# Mutating a minibinder against a bacterial carrier domain-containing protein

The starting design was a helical minibinder of 71 residues that set its first and third helices against a bacterial carrier domain-containing protein.

Target sequence: MEEKVLEIINEIRAVKGLELLQEIHEGDNLRDDLGLTSFDLAELTVKIEDAFDIDIFEDGLVNTVSEIYAKLKK

Starting binder: SITLRDAEDLAAEIAAFQRRTGIPPSPSFERLLRALAGLRAGQPEPIARVFRSLFPYAKAVIREHLRRLAQ

In silico complex, binder last:
Amino acid sequence: MEEKVLEIINEIRAVKGLELLQEIHEGDNLRDDLGLTSFDLAELTVKIEDAFDIDIFEDGLVNTVSEIYAKLKK
Amino acid sequence: SITLRDAEDLAAEIAAFQRRTGIPPSPSFERLLRALAGLRAGQPEPIARVFRSLFPYAKAVIREHLRRLAQ
Repeated sequence: MEEKVLEIINEIRAVKGLELLQEIHEGDNLRDDLGLTSFDLAELTVKIEDAFDIDIFEDGLVNTVSEIYAKLKK
Repeated sequence: SITLRDAEDLAAEIAAFQRRTGIPPSPSFERLLRALAGLRAGQPEPIARVFRSLFPYAKAVIREHLRRLAQ
């Protein structure tokens, strides 16, 4: 689960020309710490739906890595 | 929290993506752009409602692009 989330975030970061992350932390803010725009978050949720069959933004905006994990553990 | 700037930036990125990929904007996107212009002009529509409409639209355009690439 967590490894796949890192992989997806790195796919999006690579397209933007950002360095690949070796790890992500539960406290990381998707926009402020990981450099993702709102459009990147839309791409993130598409890729997460494809991988896990879960729309992590269905109930509102998700801001942090820990919020992603919470949605995926349900 | 979602700001007007956040919604405007998302709309701008959607428009840029549509230009880049050749996916034409829909009438619903055009209505959302008019809603944003109204918010900038001081109309009282909740910013969160406009953002909640822009976000699924962004997903739909991304999915259409991926569908075209798979052909």

Binder helix 1 gathered around target F39. Helix 3 crossed a largely nonpolar patch including target A42, V46 and F57, and reached the acidic E49, D50 and D55. All structures and effects described here came from computational prediction, and none was measured.

1. The first step combined E13→L and I62→V. Binder E13 had hydrogen-bonded to target T37 and touched F39, while binder I62 lay against target F39, A42, E43 and V46. The modelled interface deteriorated sharply. V62 kept the same neighbours, but L13 lost T37, and binder I14, F17 and A58 lost contact with F39. New contacts from binder S1 and V61 apparently could not compensate.

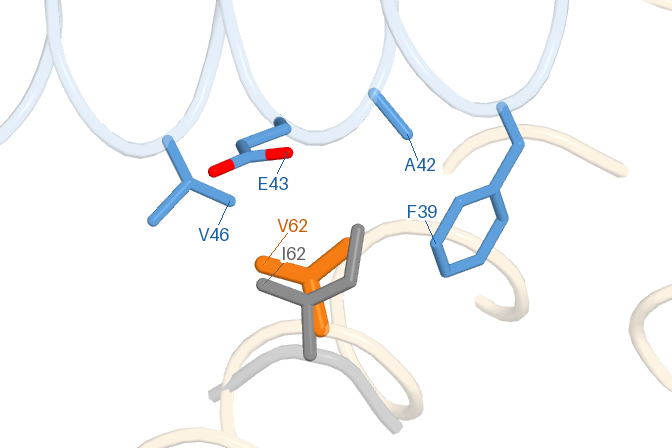
I62→V beside target F39, A42, E43 and V46, with the old side chain gray, the new one orange and target residues blue. Each close-up shows one of several predicted models, with close polar atoms joined by dashes; the description keeps to bonds found in a majority of the models.

2. D6→P and E13→I replaced a salt bridge to target R31 and the hydrogen bond to target T37. The variant came out far behind in the prediction, with no reliable binding pose. Both polar links were forfeited, and proline may also have distorted helix 1.

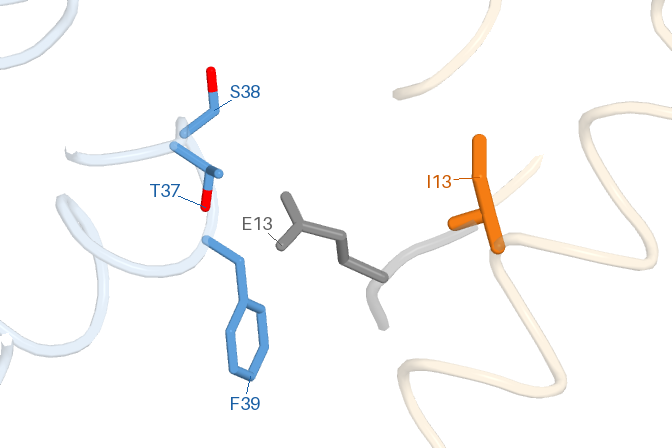
E13→I, overlaid on the parent's pose, with target T37, S38 and F39.

3. K59→R exchanged a lysine that touched target A42, T45 and V46 and formed salt bridges with E49 and D55. Predicted binding was essentially unchanged, and the mutation was not kept. Arginine preserved both bridges and hydrogen-bonded to T45, suggesting that either long cation suited this site. Elsewhere, binder D6 lost its bridge to target R31.

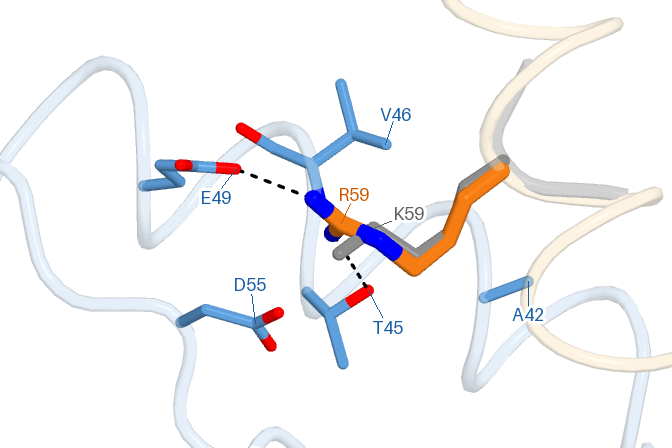
K59→R with target A42, T45, V46, E49 and D55.

4. F55→R replaced a ring resting on target L41, A42, T45 and F57, while R63→S replaced an arginine that touched target V46 and paired with E49 and D50. Together they were predicted to diminish binding greatly. The binder could not be placed with confidence, plausibly because a charge had entered a nonpolar patch while a useful charge was removed.

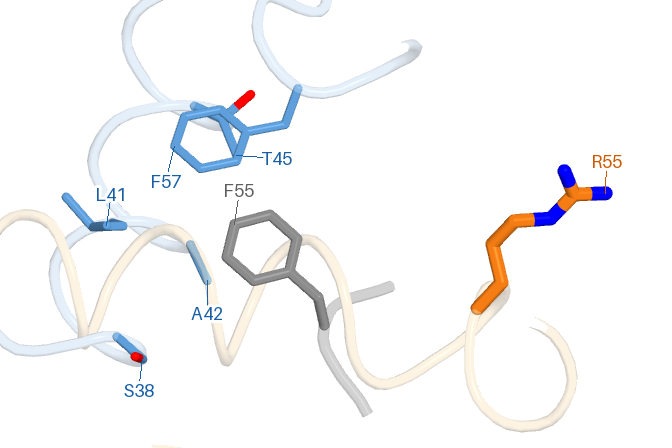
F55→R, overlaid on the parent's pose, with target S38, L41, A42, T45 and F57.

5. I62→E and R63→E altered adjacent residues that covered target V46, the arginine also bridging to E49 and D50. The modelled interface deteriorated severely, leaving no dependable pose. The new carboxylates were probably repelled by target E43, E49 and D50.

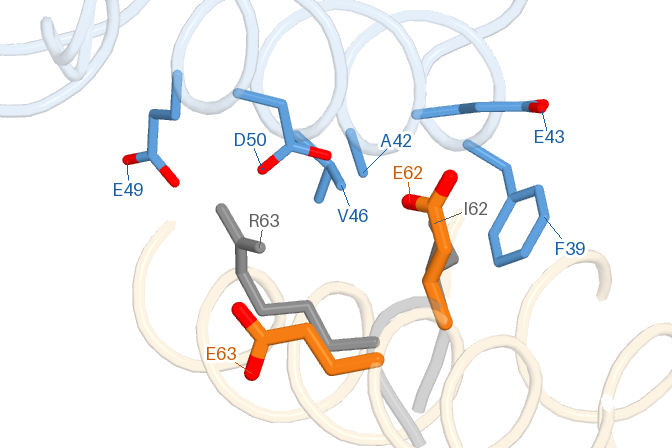
I62→E and R63→E, overlaid on the parent's pose, with target F39, A42, E43, V46, E49 and D50.

6. F55→Q and I62→W changed two hydrophobic residues that shared target A42. This pair came out behind in the prediction. Q55 only grazed target F57 and L61, and W62 lost target V46. Poorer nonpolar packing at either site could have been responsible.

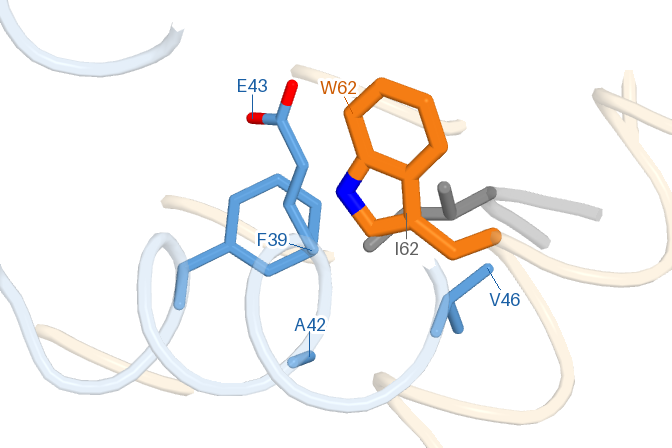
I62→W with target F39, A42, E43 and V46.

7. R63→Y replaced the partner of target E49 and D50, and L66→S replaced a leucine that brushed target V46. The mutations were predicted to diminish binding. Y63 still touched V46 and hydrogen-bonded to E49, while S66 made no lasting contact. Loss of the salt bridges was the likeliest cause.

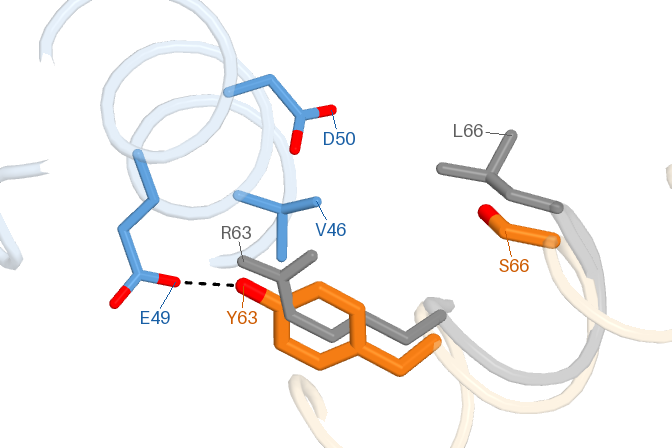
R63→Y and L66→S with target V46, E49 and D50.

8. E13→F changed the hydrogen-bond partner of target T37, and F55→P changed the ring lying against target L41 and F57. The variant fell far behind in the prediction, and its placement was uncertain. Phenylalanine could not supply that hydrogen bond, and proline may have disturbed helix 3 besides covering less surface.

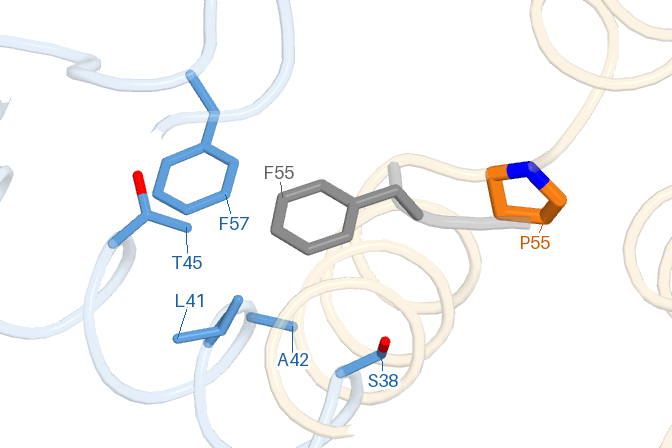
F55→P, overlaid on the parent's pose, with target S38, L41, A42, T45 and F57.

9. R52→N changed a helix 3 residue that had no persistent contact with the target. The prediction stayed about level, and the parent sequence was retained. Asparagine made no steady contact either, which probably explained the indifference.

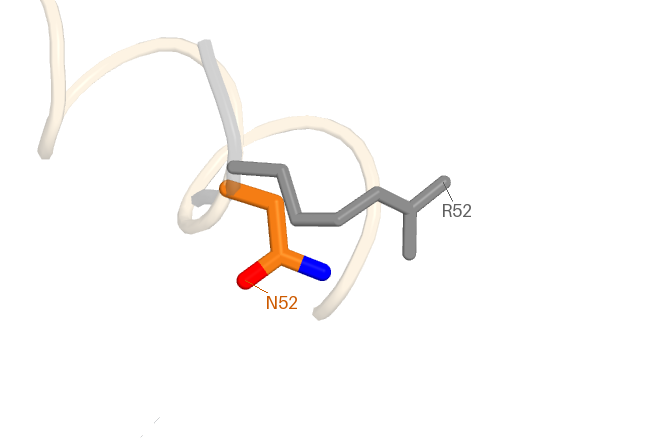
R52→N, with no target residue near enough to be drawn.

10. L10→D and I14→T altered two helix 1 residues that leaned on target F39, with the leucine also touching S38. The modelled interface deteriorated greatly, and no credible pose emerged. Smaller, more polar side chains presumably made a poor cover for the aromatic ring.

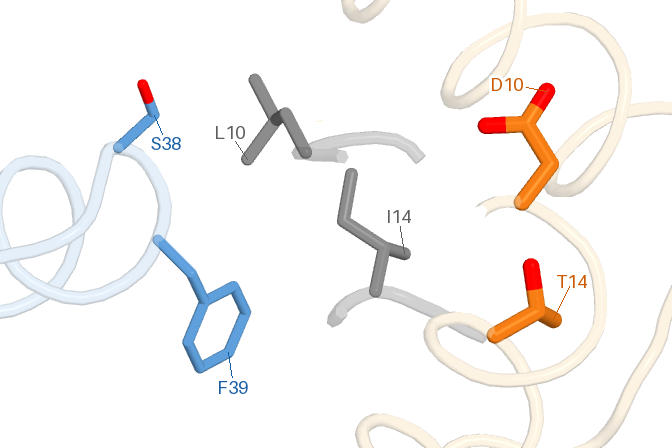
L10→D and I14→T, overlaid on the parent's pose, with target S38 and F39.

11. S28→E, at a helix 2 position without steady target contact, accompanied K59→R, at the lysine bridging target E49 and D55. The pair was predicted to boost binding and entered the parent sequence. R59 kept the lysine's contacts and added a hydrogen bond to target T45. Because K59→R alone had been neutral, the gain seemed to require E28, although that residue made no contact to explain it.

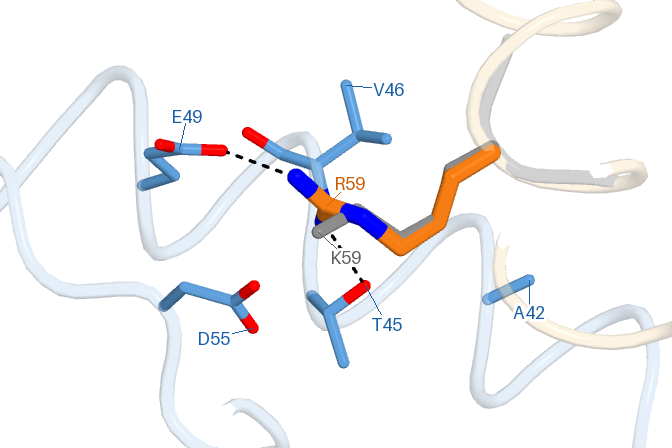
K59→R with target A42, T45, V46, E49 and D55.

12. R59→H replaced the new arginine, which spanned target A42, T45 and V46 and paired with E49 and D55. The variant came out far behind in the prediction. Histidine hydrogen-bonded to E49 but lost A42 and both salt bridges. Being shorter and mostly uncharged, it probably could not serve both acids as lysine and arginine had.

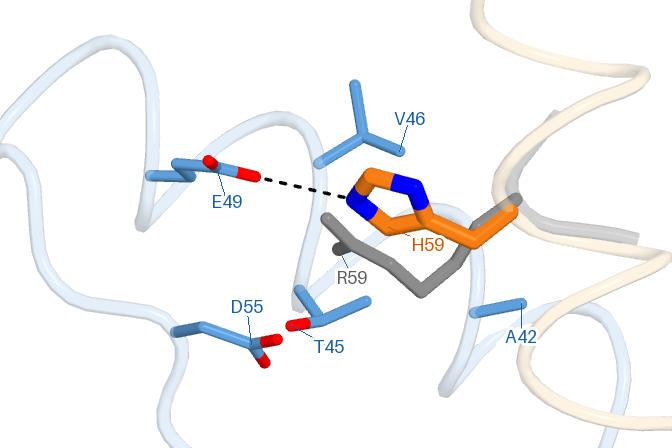
R59→H with target A42, T45, V46, E49 and D55.

13. F17→V changed a ring touching target F39, and R63→Y again replaced the arginine paired with target E49 and D50. Predicted binding diminished steeply, with no trustworthy pose. The setback exceeded that of step 7, hinting that F17 mattered, although the parent sequence also differed.

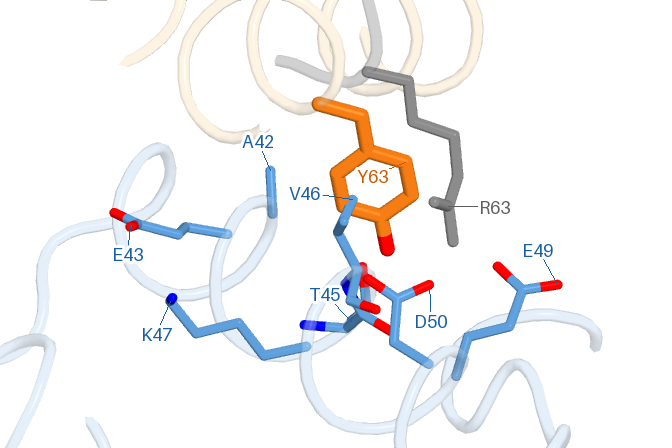
R63→Y, overlaid on the parent's pose, with target A42, E43, T45, V46, K47, E49 and D50.

14. L10→Q altered the leucine against target S38 and F39, and F55→L altered the ring against target L41, A42, T45 and F57. The modelled interface deteriorated badly. Q10 retained only S38, and L55 only A42 and F57. Both nonpolar patches appeared less well covered, and their contributions could not be separated.

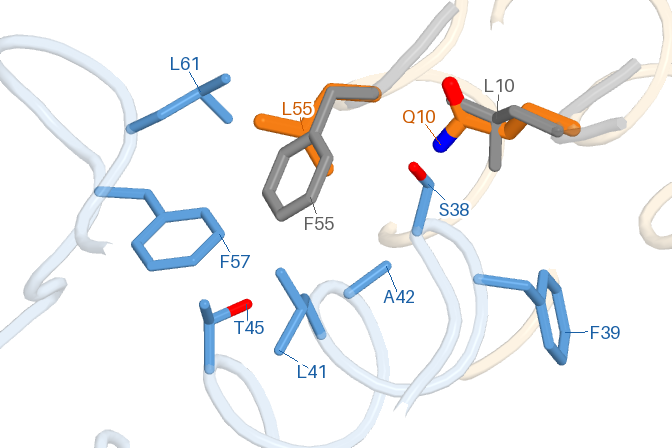
F55→L and L10→Q with target S38, F39, L41, A42, T45, F57 and L61.

15. P56→N replaced a helix 3 proline lacking steady target contact, and L66→E replaced the leucine skimming target V46. The variant came out ahead in the prediction and became the parent sequence. N56 grazed target F57, binder R52 now rested on that ring, and binder E13 gained a hydrogen bond to the backbone of target F39. However, E66 sat near the like-charged target D50, and target T45 lost its contact with binder F55 and its hydrogen bond with binder R59. Removing proline may have relaxed the helix enough to outweigh these costs, but neither mutation was tested alone.

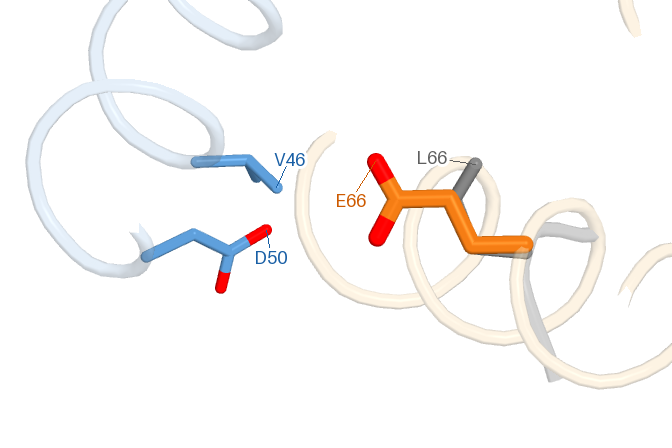
L66→E with target V46 and D50.

16. A58→W changed an alanine lying against target F39. It was predicted to diminish binding drastically, and the binder found no well-defined position. There was probably no room for an indole in the cluster around F39.

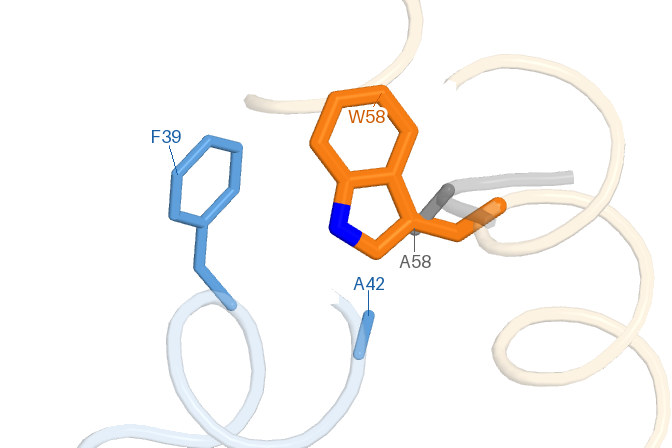
A58→W with target F39 and A42.

17. R52→N was tried again, with the arginine now touching target F57 and hydrogen-bonding to the backbone of target E58. The modelled interface improved, and the mutation was kept. N52 gave up that hydrogen bond but stayed on F57, and binder N56 settled against the same ring. Binder F55 regained target T45, while binder R59 traded packing on T45 for a hydrogen bond. A mutation that was neutral in step 9 thus helped here, perhaps because position 52 now met the target and a shorter side chain let helix 3 seat better.

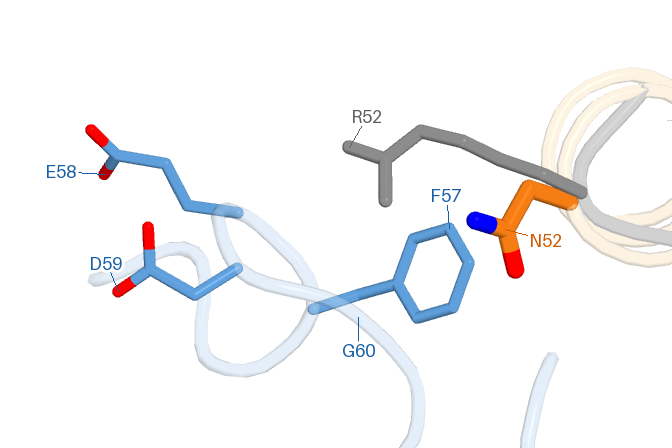
R52→N with target F57, E58, D59 and G60.

The best design carried S28→E, R52→N, P56→N, K59→R and L66→E. It came out far ahead of the start in the prediction, with a confidently modelled interface.

Final binder: SITLRDAEDLAAEIAAFQRRTGIPPSPEFERLLRALAGLRAGQPEPIARVFNSLFNYARAVIREHERRLAQ

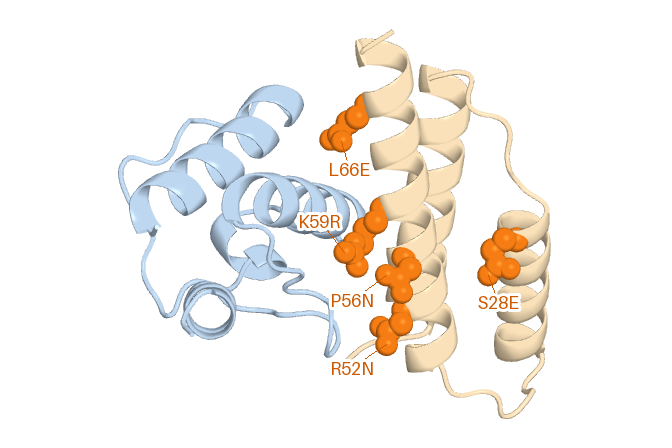
The final complex, with the target pale blue, the binder pale orange and side chains that differ from the start shown as orange spheres.

Against this target, the predictions favored a binder that enclosed target F39 with hydrophobic L10, I14, F17 and I62 and a small A58, and laid an aromatic F55 across target L41, A42, T45 and F57. They favored long cations at binder positions 59 and 63, facing target E49, D50 and D55. Acidic binder D6 and E13 were retained opposite target R31 and T37. Several of these preferences rested on paired mutations and were therefore less certain.

The predicted gains came around this core, in designs with glutamate at binder position 28 and asparagines at 52 and 56 beside target F57. The changes to avoid were polar or smaller residues in the hydrophobic patches, bulk at binder position 58, loss of positive charge at 59 or 63, and proline in the contacting helices.